The target is a CheW-like domain-containing protein from Trichococcus, possibly a single domain of a larger chain: MKKFIVFICSQQQFAIPIEIIEKILPLGKATLIPEASPYVAGVIQYNGDTMPIVDLSKRLFDNEMEITELSKIIVVSDNDLRFGIAVDSVVSVSEFDEELPTVNGNVENKVQYIEHLFKTDTDIIIHIDINALFHPDGREELVALNG

The starting design is a minibinder of 77 residues: MSEKLEKILEEVKKGAIINPDDPNEFTVDGQTYKYYPELGQILFQGVLFSPKAKEYYEEFQTLSDEESKEFVKRLNQ

This is the structural model for those sequences.
């Protein structure tokens, strides 16, 4: 059993491990970057550094995000990259069993960011691998905006 | 203290059951919430979500980090 942050993006529940989350911030105004990828919402100042913000609804579903007072930035970091994920809301901390078969084990597509489907009595929660979310060029873009 | 924080605290304090083993965790109207100092936020605990739990959870998400910390501190007084 491992702890996950459950959040909502385009009316769907997702989970990422709490251990990769540095902070949850309110979603504020980001500085737009010319010619950035469509899912790059912009950059913000975070602890004296520049941090890129990814619009997760845009990245996953090509949907425009509705910004409300519930909208959050989940700050994640891994290795050489820190970035923010803009989400519709943050719901809970929940424990899930990672020993379940992954979606990738049943799909021939080699590039997938979906690790598990966590099933509850009432819901399906999609565990995503945030590090597999971007192709190498997309990751390089985020690193270049990280400052 | 903000008027919003005072109102929420008054309502929750009437019915909250604080976990004796974890002062950051409390239950109100059958729903459990926990303050996470590392995140500065009060989050719902579990996978079940009711309309009433959604109302409190949404209110907690409007609190600043300092208001969330103060809320839990005063809830334990």
């Amino acid at each position: 059993m491992k702890k996950f942050i459950v959040f909502i993006c385009s009316q769907q529940q997702f989970a990422i491990p709490i251990e990769i989350i540095e902070k949850i911030l309110p979603l504020g105004k980001a500085t737009l970057i010319p010619e950035a990828s469509p899912y790059v919402a912009g950059v913000i100042q975070y602890n004296g550094d520049t941090m890129p913000i990814v619009d997760l609804s845009k990245r996953l579903f090509d949907n425009e995000m509705e910004i409300t007072e519930l909208s959050k930035i989940i700050v994640v970091s891994d290795n050489d990259l820190r970035f923010g994920i803009a989400v519709d809301s943050v719901v809970s901390v929940s424990e899930f069993d990672e020993e379940l078969p992954t979606v990738n084990g049943n799909v021939e597509n080699k590039v997938q960011y979906i690790e598990h489907l966590f099933k509850t009595d009432t819901d399906i929660i999609i565990h995503i691998d945030i590090n597999a979310l971007f192709h190498p060029d997309g990751r390089e873009e985020l690193v270049a905006l990280n400052g | 203290m903000s008027e919003k924080l005072e109102k929420i605290l008054e309502e929750v304090k009437k019915g909250a059951i604080i976990n004796p083993d974890d002062p950051n965790e409390f239950t109100v109207d059958g729903q459990t919430y926990k303050y996470y100092p590392e995140l500065g936020q009060i989050l719902f605990q579990g996978v079940l979500f009711s309309p009433k739990a959604k109302e409190y959870y949404e209110e907690f998400q409007t609190l600043s980090d300092e208001e969330s910390k103060e809320f839990v501190k005063r809830l334990n007084q």

The site on the target consists mainly of strand residues: Lys3 and Ile5, the run from Glu22 to Ile24, Lys72, and the stretch from Val90 to Ser94. Ile18 contributes from a helix, and Ile21, Glu69, Leu70 and Thr120 from loops. All structures here are computed, and every effect on binding is a judgment drawn from a model's assessment of the interface, not a measurement.

Each variant is compared with the baseline, the best design up to that point. The baseline is initially the starting design, which cannot be placed on the target with confidence.

The first variant changes the binder's glycine 46 to leucine, in a loop, and tyrosine 57 to phenylalanine, in helix 2. Predicted binding is reduced. One swap adds bulk where the backbone was flexible, and the other removes a hydroxyl from an aromatic ring. Neither design has a reliable position on the target, so contacts cannot explain the decline, and the baseline stays.

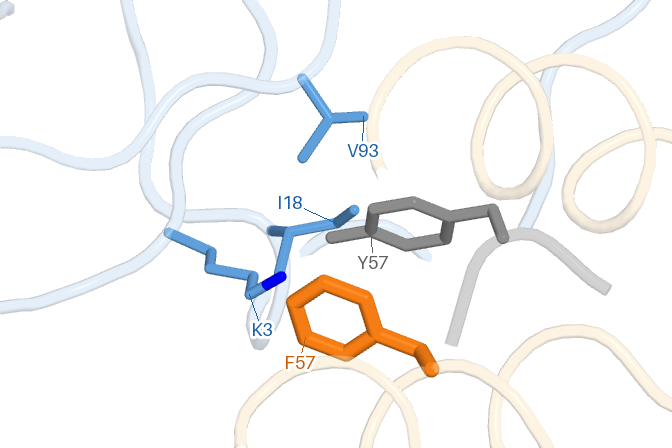
Tyrosine 57 to phenylalanine near the target's Lys3, Ile18 and Val93, with the baseline overlaid on the variant's pose and, as in all close-ups, the old side chain gray, the new one orange and target residues blue. Only one of the repeated predictions is pictured each time, with dashes for its possible hydrogen bonds; the text follows the consensus of the predictions, so the two can differ.

Changing aspartate 65 to isoleucine, in helix 3, leaves predicted binding essentially unchanged. A negative charge gives way to a branched hydrocarbon, but the binder's placement remains uncertain and neither side chain can be assigned a partner. Asp65 is retained.

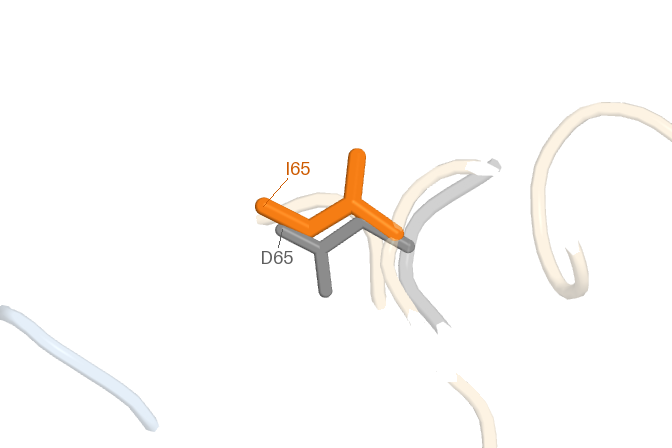
Aspartate 65 to isoleucine, with the baseline overlaid on the variant's pose and no target residue near enough to draw.

Leucine 39 to phenylalanine, in a loop, is paired with glutamine 41 to glutamate, in strand 3. The predicted effect is negative. The variant brings a larger ring and a new charge close together in the sequence, but without a dependable model of the complex neither can be singled out. Both are dropped.

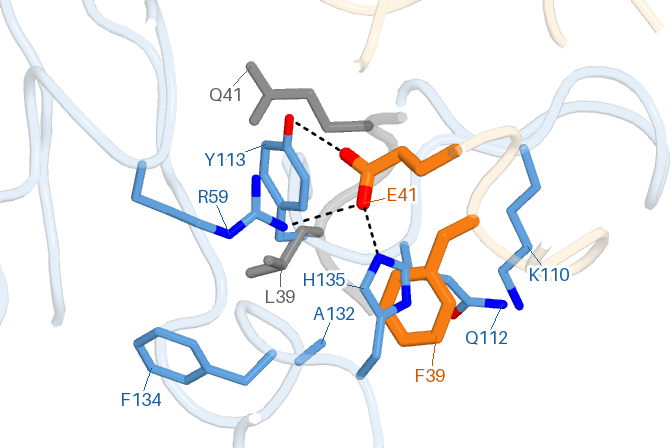
Leucine 39 to phenylalanine and glutamine 41 to glutamate, with the baseline overlaid on the variant's pose and target residues including Arg59, Tyr113 and Phe134.

A lone swap of glutamine 41 to leucine is expected to reduce affinity. The loss belongs to this position, where a nonpolar side chain replaces an amide capable of hydrogen bonding. The binding geometry is still unresolved, so the cause is unclear, and Gln41 stays.

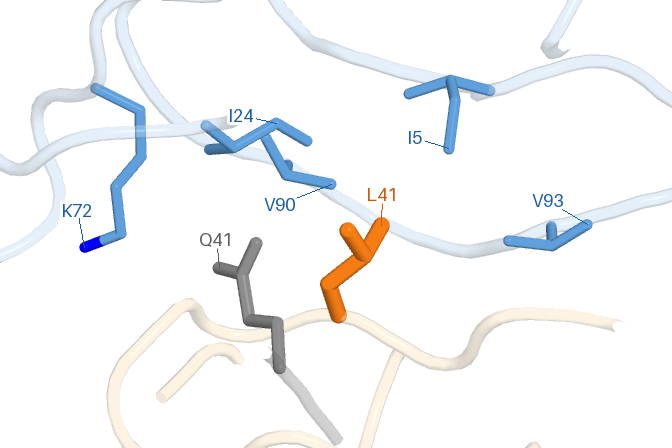
Glutamine 41 to leucine, shown with the target's Ile5, Ile24, Lys72, Val90 and Val93.

With glycine 46 to tryptophan and phenylalanine 49 to leucine, both at loop positions, the modelled interaction gets weaker. The pair adds a large ring at one place and removes a ring at another. No trustworthy contacts emerge to separate their effects, and neither swap is kept.

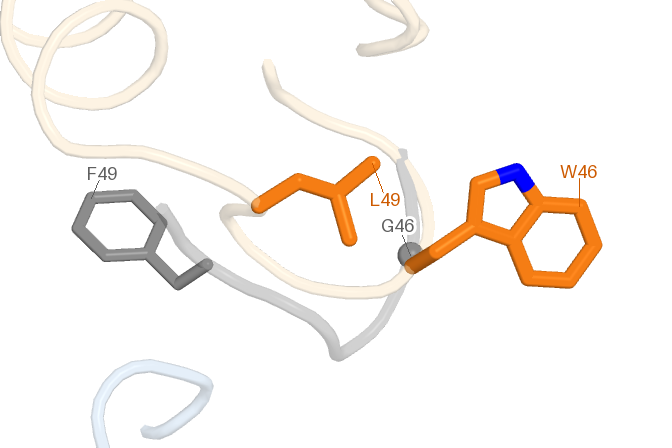
Glycine 46 to tryptophan and phenylalanine 49 to leucine, with the baseline overlaid on the variant's pose and no target residue within drawing range.

Another variant combines glycine 46 to lysine with valine 47 to leucine in the same loop, and predicted binding is reduced. Again there is no settled pose to interpret. Every pair so far that replaces Gly46 has fared worse, which hints that glycine matters, although each includes a second swap. The starting design remains the baseline.

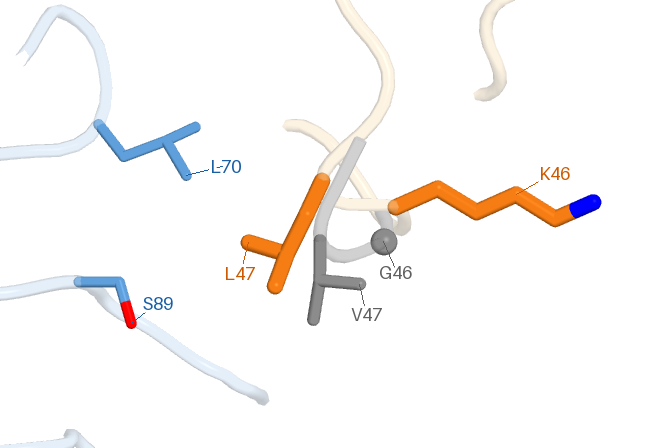
Glycine 46 to lysine and valine 47 to leucine, with the baseline overlaid on the variant's pose and the target's Leu70 and Ser89 drawn.

Changing valine 47 to threonine alone is expected to enhance affinity greatly. The binder now takes up a well-defined position, with Thr47 resting against the target's Ser94, Phe96 and Thr120. Threonine keeps valine's branched shape while exchanging a methyl for a hydroxyl, which plausibly suits a patch that mixes small polar residues with an aromatic ring. This variant becomes the baseline.

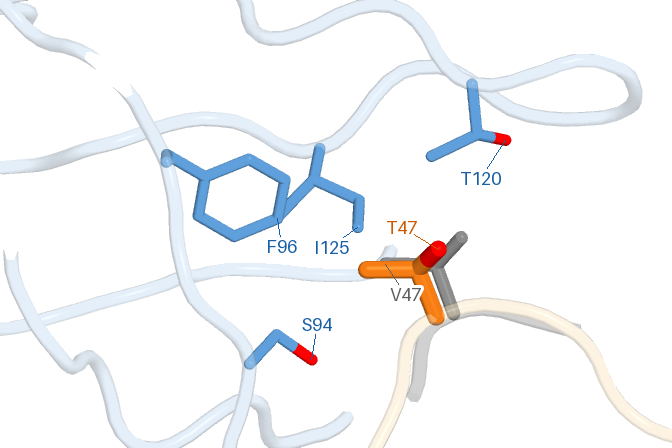
Valine 47 to threonine beside the target's Ser94, Phe96, Thr120 and Ile125.

On this background, leucine 39 to histidine together with glutamine 41 to alanine has a strongly negative predicted effect. In the baseline, the binder's Leu39 nestles among the target's Ile18, Ile21 and Ile24 and forms a main-chain hydrogen bond with Ile24, which the binder's Gln41 also touches. The variant can no longer be placed reliably. Histidine is probably too polar for this isoleucine cluster, and alanine may be too short to reach it, but the two effects are not separated. Both swaps are discarded.

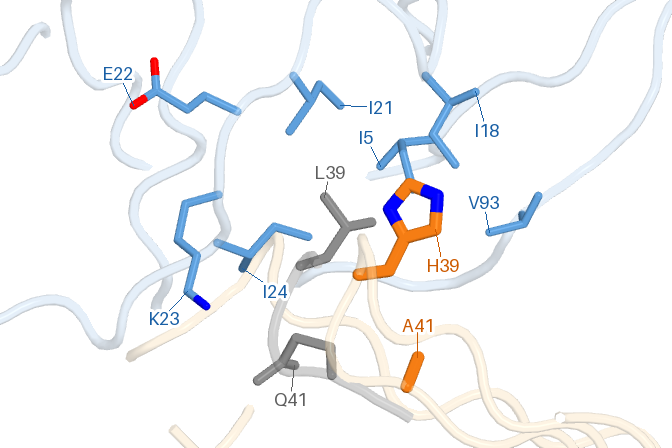
Leucine 39 to histidine and glutamine 41 to alanine, overlaid on the baseline's pose near target residues including Ile18, Ile21 and Ile24.

When phenylalanine 49 is changed to isoleucine, the modelled interaction gets much weaker. The binder's Phe49 lies against the target's Val91, whereas with Ile49 the whole placement becomes uncertain. In this version of the loop, a side chain that branches next to the backbone seems a poor substitute for the flat ring. The baseline is unchanged.

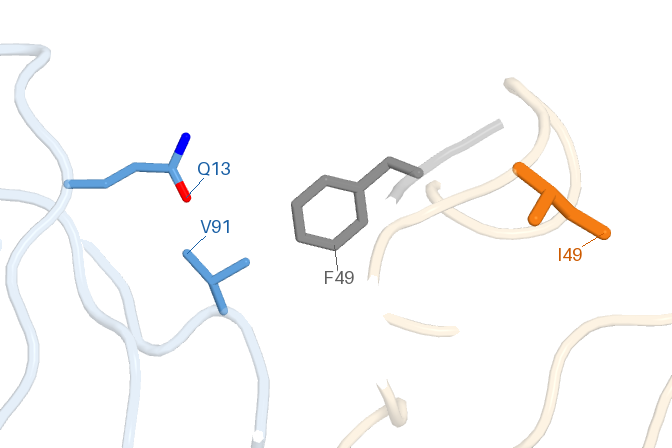
Phenylalanine 49 to isoleucine, with the target's Gln13 and Val91.

The next variant repeats phenylalanine 49 to isoleucine and adds leucine 48 to glycine. Predicted binding is greatly improved. The binder's Leu48 only grazes the target's Thr120, Asp121 and Thr122, and after the swaps neither Gly48 nor Ile49 keeps a persistent contact. Elsewhere, the binder's Gln45 gains packing against the target's Val93, while its Gln61 loses a hydrogen bond to the backbone of the target's Val90.

Because this variant differs from the previous one only at position 48, glycine makes the difference when Ile49 is present. Its flexibility may let the loop accommodate isoleucine and settle differently, although Gly48 is untested alongside Phe49. Both swaps join Thr47 in the new baseline.

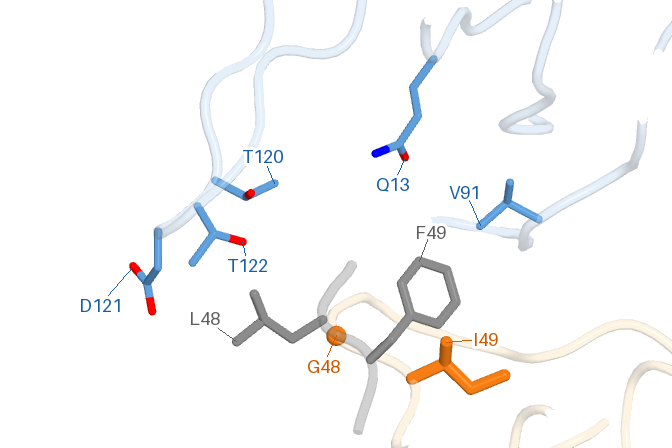
Leucine 48 to glycine and phenylalanine 49 to isoleucine, with target residues including Val91, Thr120, Asp121 and Thr122.

Glutamate 38 to glutamine, in a loop, combined with phenylalanine 44 to arginine, in strand 3, is expected to reduce affinity sharply. The binder's residue 38 brushes the target's Glu22 and Lys23 in both designs, and Ile21 as well in the variant. Arg44 preserves the packing of Phe44 on the target's Ser92 and its main-chain hydrogen bond with Val93, but the binder's Gln45 loses its packing on Val93. The added net positive charge or the missing ring might disturb this region, though the contacts explain little. Neither swap is carried forward.

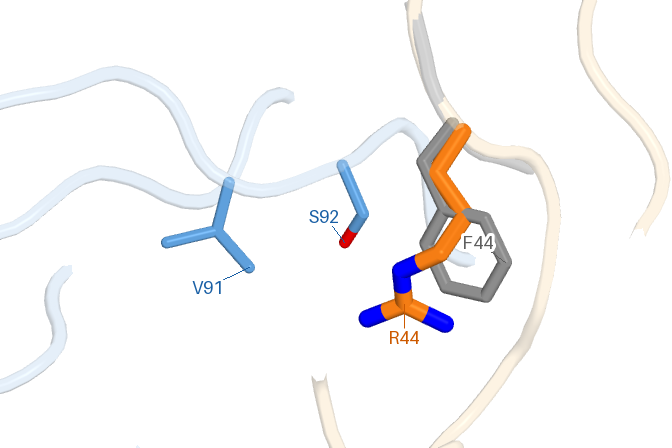
Phenylalanine 44 to arginine next to the target's Val91 and Ser92.

For glutamate 58 to tryptophan, in helix 2, the predicted effect is strongly negative. The binder's Glu58 leans on the target's Leu70, and with tryptophan the complex loses its defined arrangement. A leucine neighbor might seem to invite a hydrophobic partner, but the rigid indole may be too bulky, or the lost charge may matter. Glu58 stays.

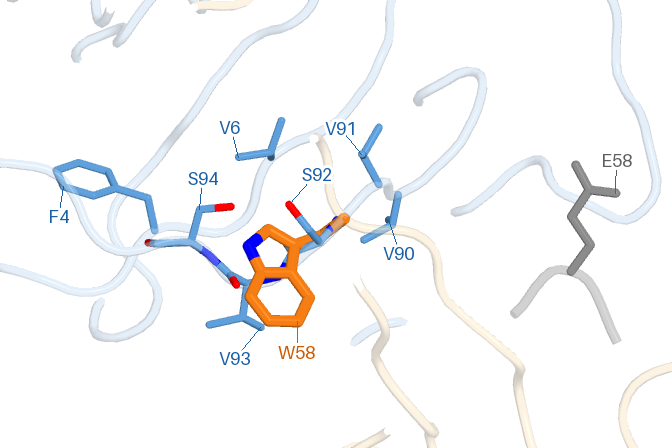
Glutamate 58 to tryptophan, overlaid on the baseline's pose with the target's Phe4, Val6 and Val90 to Ser94.

Pairing glycine 46 to alanine with glutamine 61 to alanine, the latter in helix 2, makes the modelled interaction much weaker. The backbone of the binder's Gly46 hydrogen bonds with the target's Ser92 and Ser94 and with the main chain of Val93. Ala46 keeps only the bond to Val93. The binder's residue 61 retains its backbone bond to the target's Lys72, but its Tyr57 loses both packing and hydrogen bonding with the target's Val90. Even a methyl at position 46 may distort the loop, although the other swap could share responsibility. The pair is rejected.

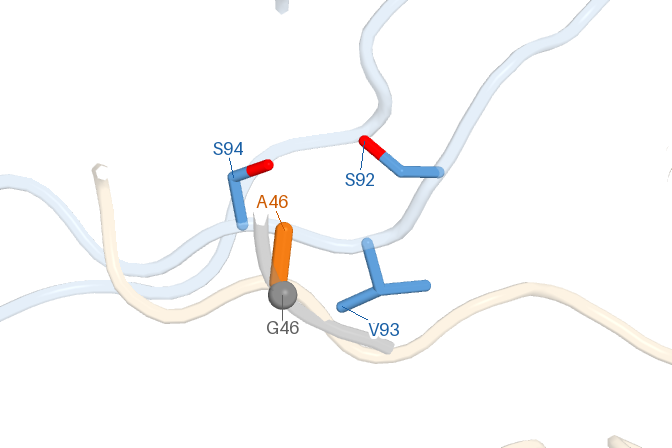
Glycine 46 to alanine against the target's Ser92, Val93 and Ser94.

With tyrosine 36 to glycine, in strand 2, and proline 37 to glutamine, in the following loop, predicted binding is greatly reduced. The ring of the binder's Tyr36 spans the target's Ile18 and Val93, while its Pro37 makes only glancing contact with the target's Lys23. The variant has no reliable placement. Stripping away the ring and loosening the backbone at both positions could each contribute, and the baseline holds.

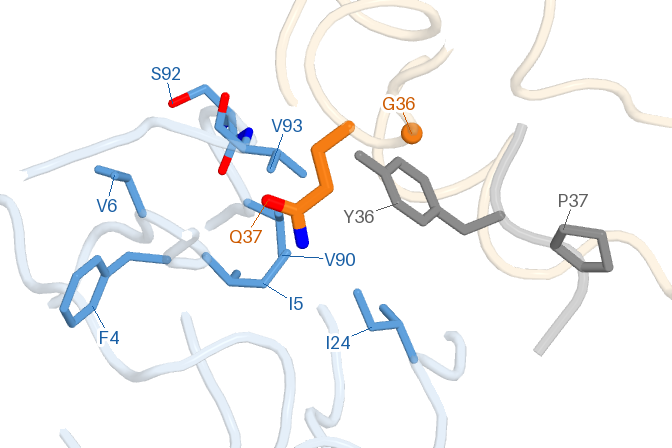
Tyrosine 36 to glycine and proline 37 to glutamine, overlaid on the baseline's pose with target residues including Ile5, Ile24 and Val93.

A single swap of glycine 46 to tyrosine is expected to reduce affinity substantially. The new side chain contacts the target's Ser94 and Thr120 and hydrogen bonds to Asp121, as the binder's Ser50 now does too. The main-chain bond to the target's Val93 survives, but the backbone bonds to Ser92 and Ser94 vanish, just as with alanine. The added contacts apparently cannot compensate for the close backbone fit that glycine allows. Gly46 is kept.

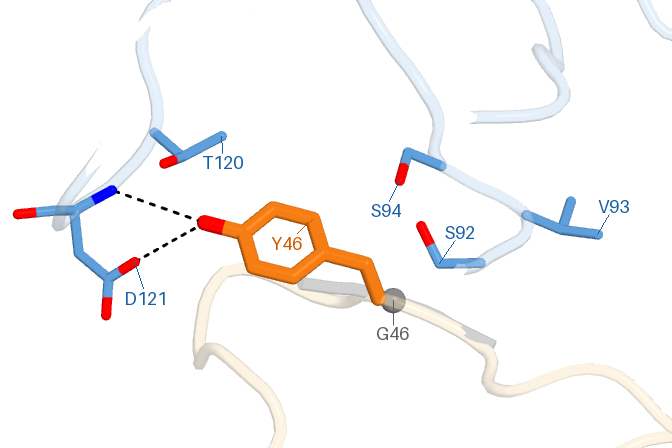
Glycine 46 to tyrosine among the target's Ser92, Val93, Ser94, Thr120 and Asp121.

Changing the loop residue glutamine 45 to lysine has a large negative predicted effect. The binder's Gln45 packs against the target's Val93, which Lys45 scarcely reaches, and its Gly46 loses the bond to the target's Ser92. Two seemingly helpful changes do not offset this: the binder's Gln61 regains its bond to the backbone of the target's Val90, and its Lys34 is no longer close to the like charge of the target's Lys3. A charged side chain may sit poorly beside the valine and shift the adjoining loop. Gln45 stays.

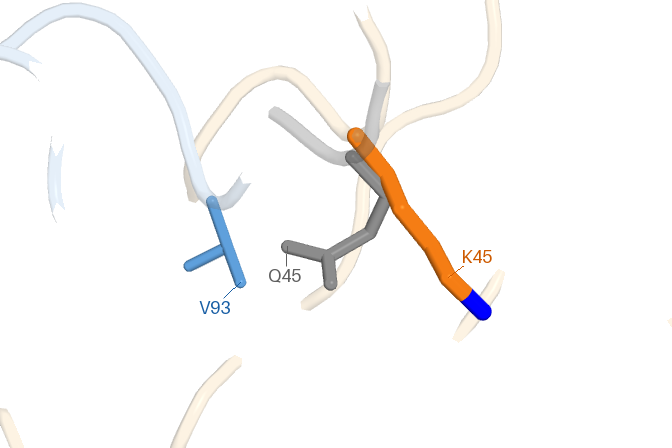
Glutamine 45 to lysine beside the target's Val93.

The best design overall carries valine 47 to threonine, leucine 48 to glycine and phenylalanine 49 to isoleucine. Its predicted binding is greatly improved over the start, and its interface is modelled with confidence, although none of these altered residues keeps a steady contact with the target. Its sequence is: MSEKLEKILEEVKKGAIINPDDPNEFTVDGQTYKYYPELGQILFQGTGISPKAKEYYEEFQTLSDEESKEFVKRLNQ

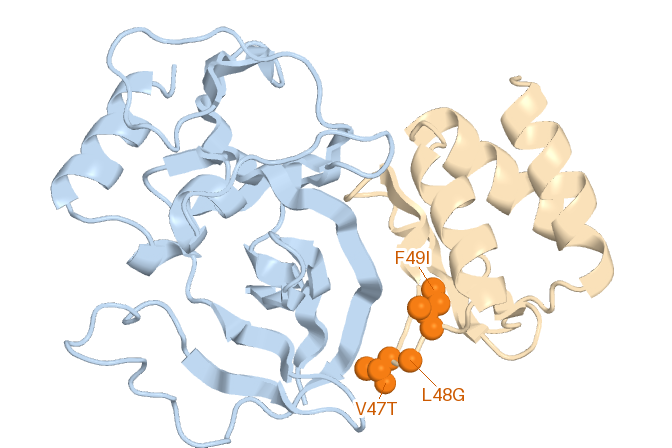
The whole final complex, with the target pale blue, the binder pale orange and the side chains that differ from the start as orange spheres.

For this target, the predictions favor a binder that lays its backbone against the strand from Ser92 to Ser94. The binder's Phe44 and Gly46 supply main-chain hydrogen bonds to the target's Val93, while its Tyr36, Leu43 and Gln45 pack around that valine. Position 46 does best as glycine, and position 45 as neutral glutamine rather than lysine. The target's cluster of Ile18, Ile21 and Ile24 is served by an aromatic ring at binder position 36, an aliphatic leucine at 39 and glutamine at 41.

The binder's helices extend the interface. Its Tyr57 offers a ring to the target's Val90 and Val91 and a hydrogen bond to the Val90 backbone, its Glu58 and Thr62 meet the target's Leu70 and Glu69, and the backbone of its Gln61 bonds to the target's Lys72. Its acidic Asp65 forms a salt bridge with the target's Lys23, a contact not tested by a swap in this pose.

In the binder's loop, the predictions favor Thr47 followed by Gly48 and Ile49, probably for the conformation they permit. They argue against Ile49 next to Leu48, a side chain at position 46, tryptophan at 58, and paired swaps that strip away the packing at positions 36 and 37 or at 39 and 41.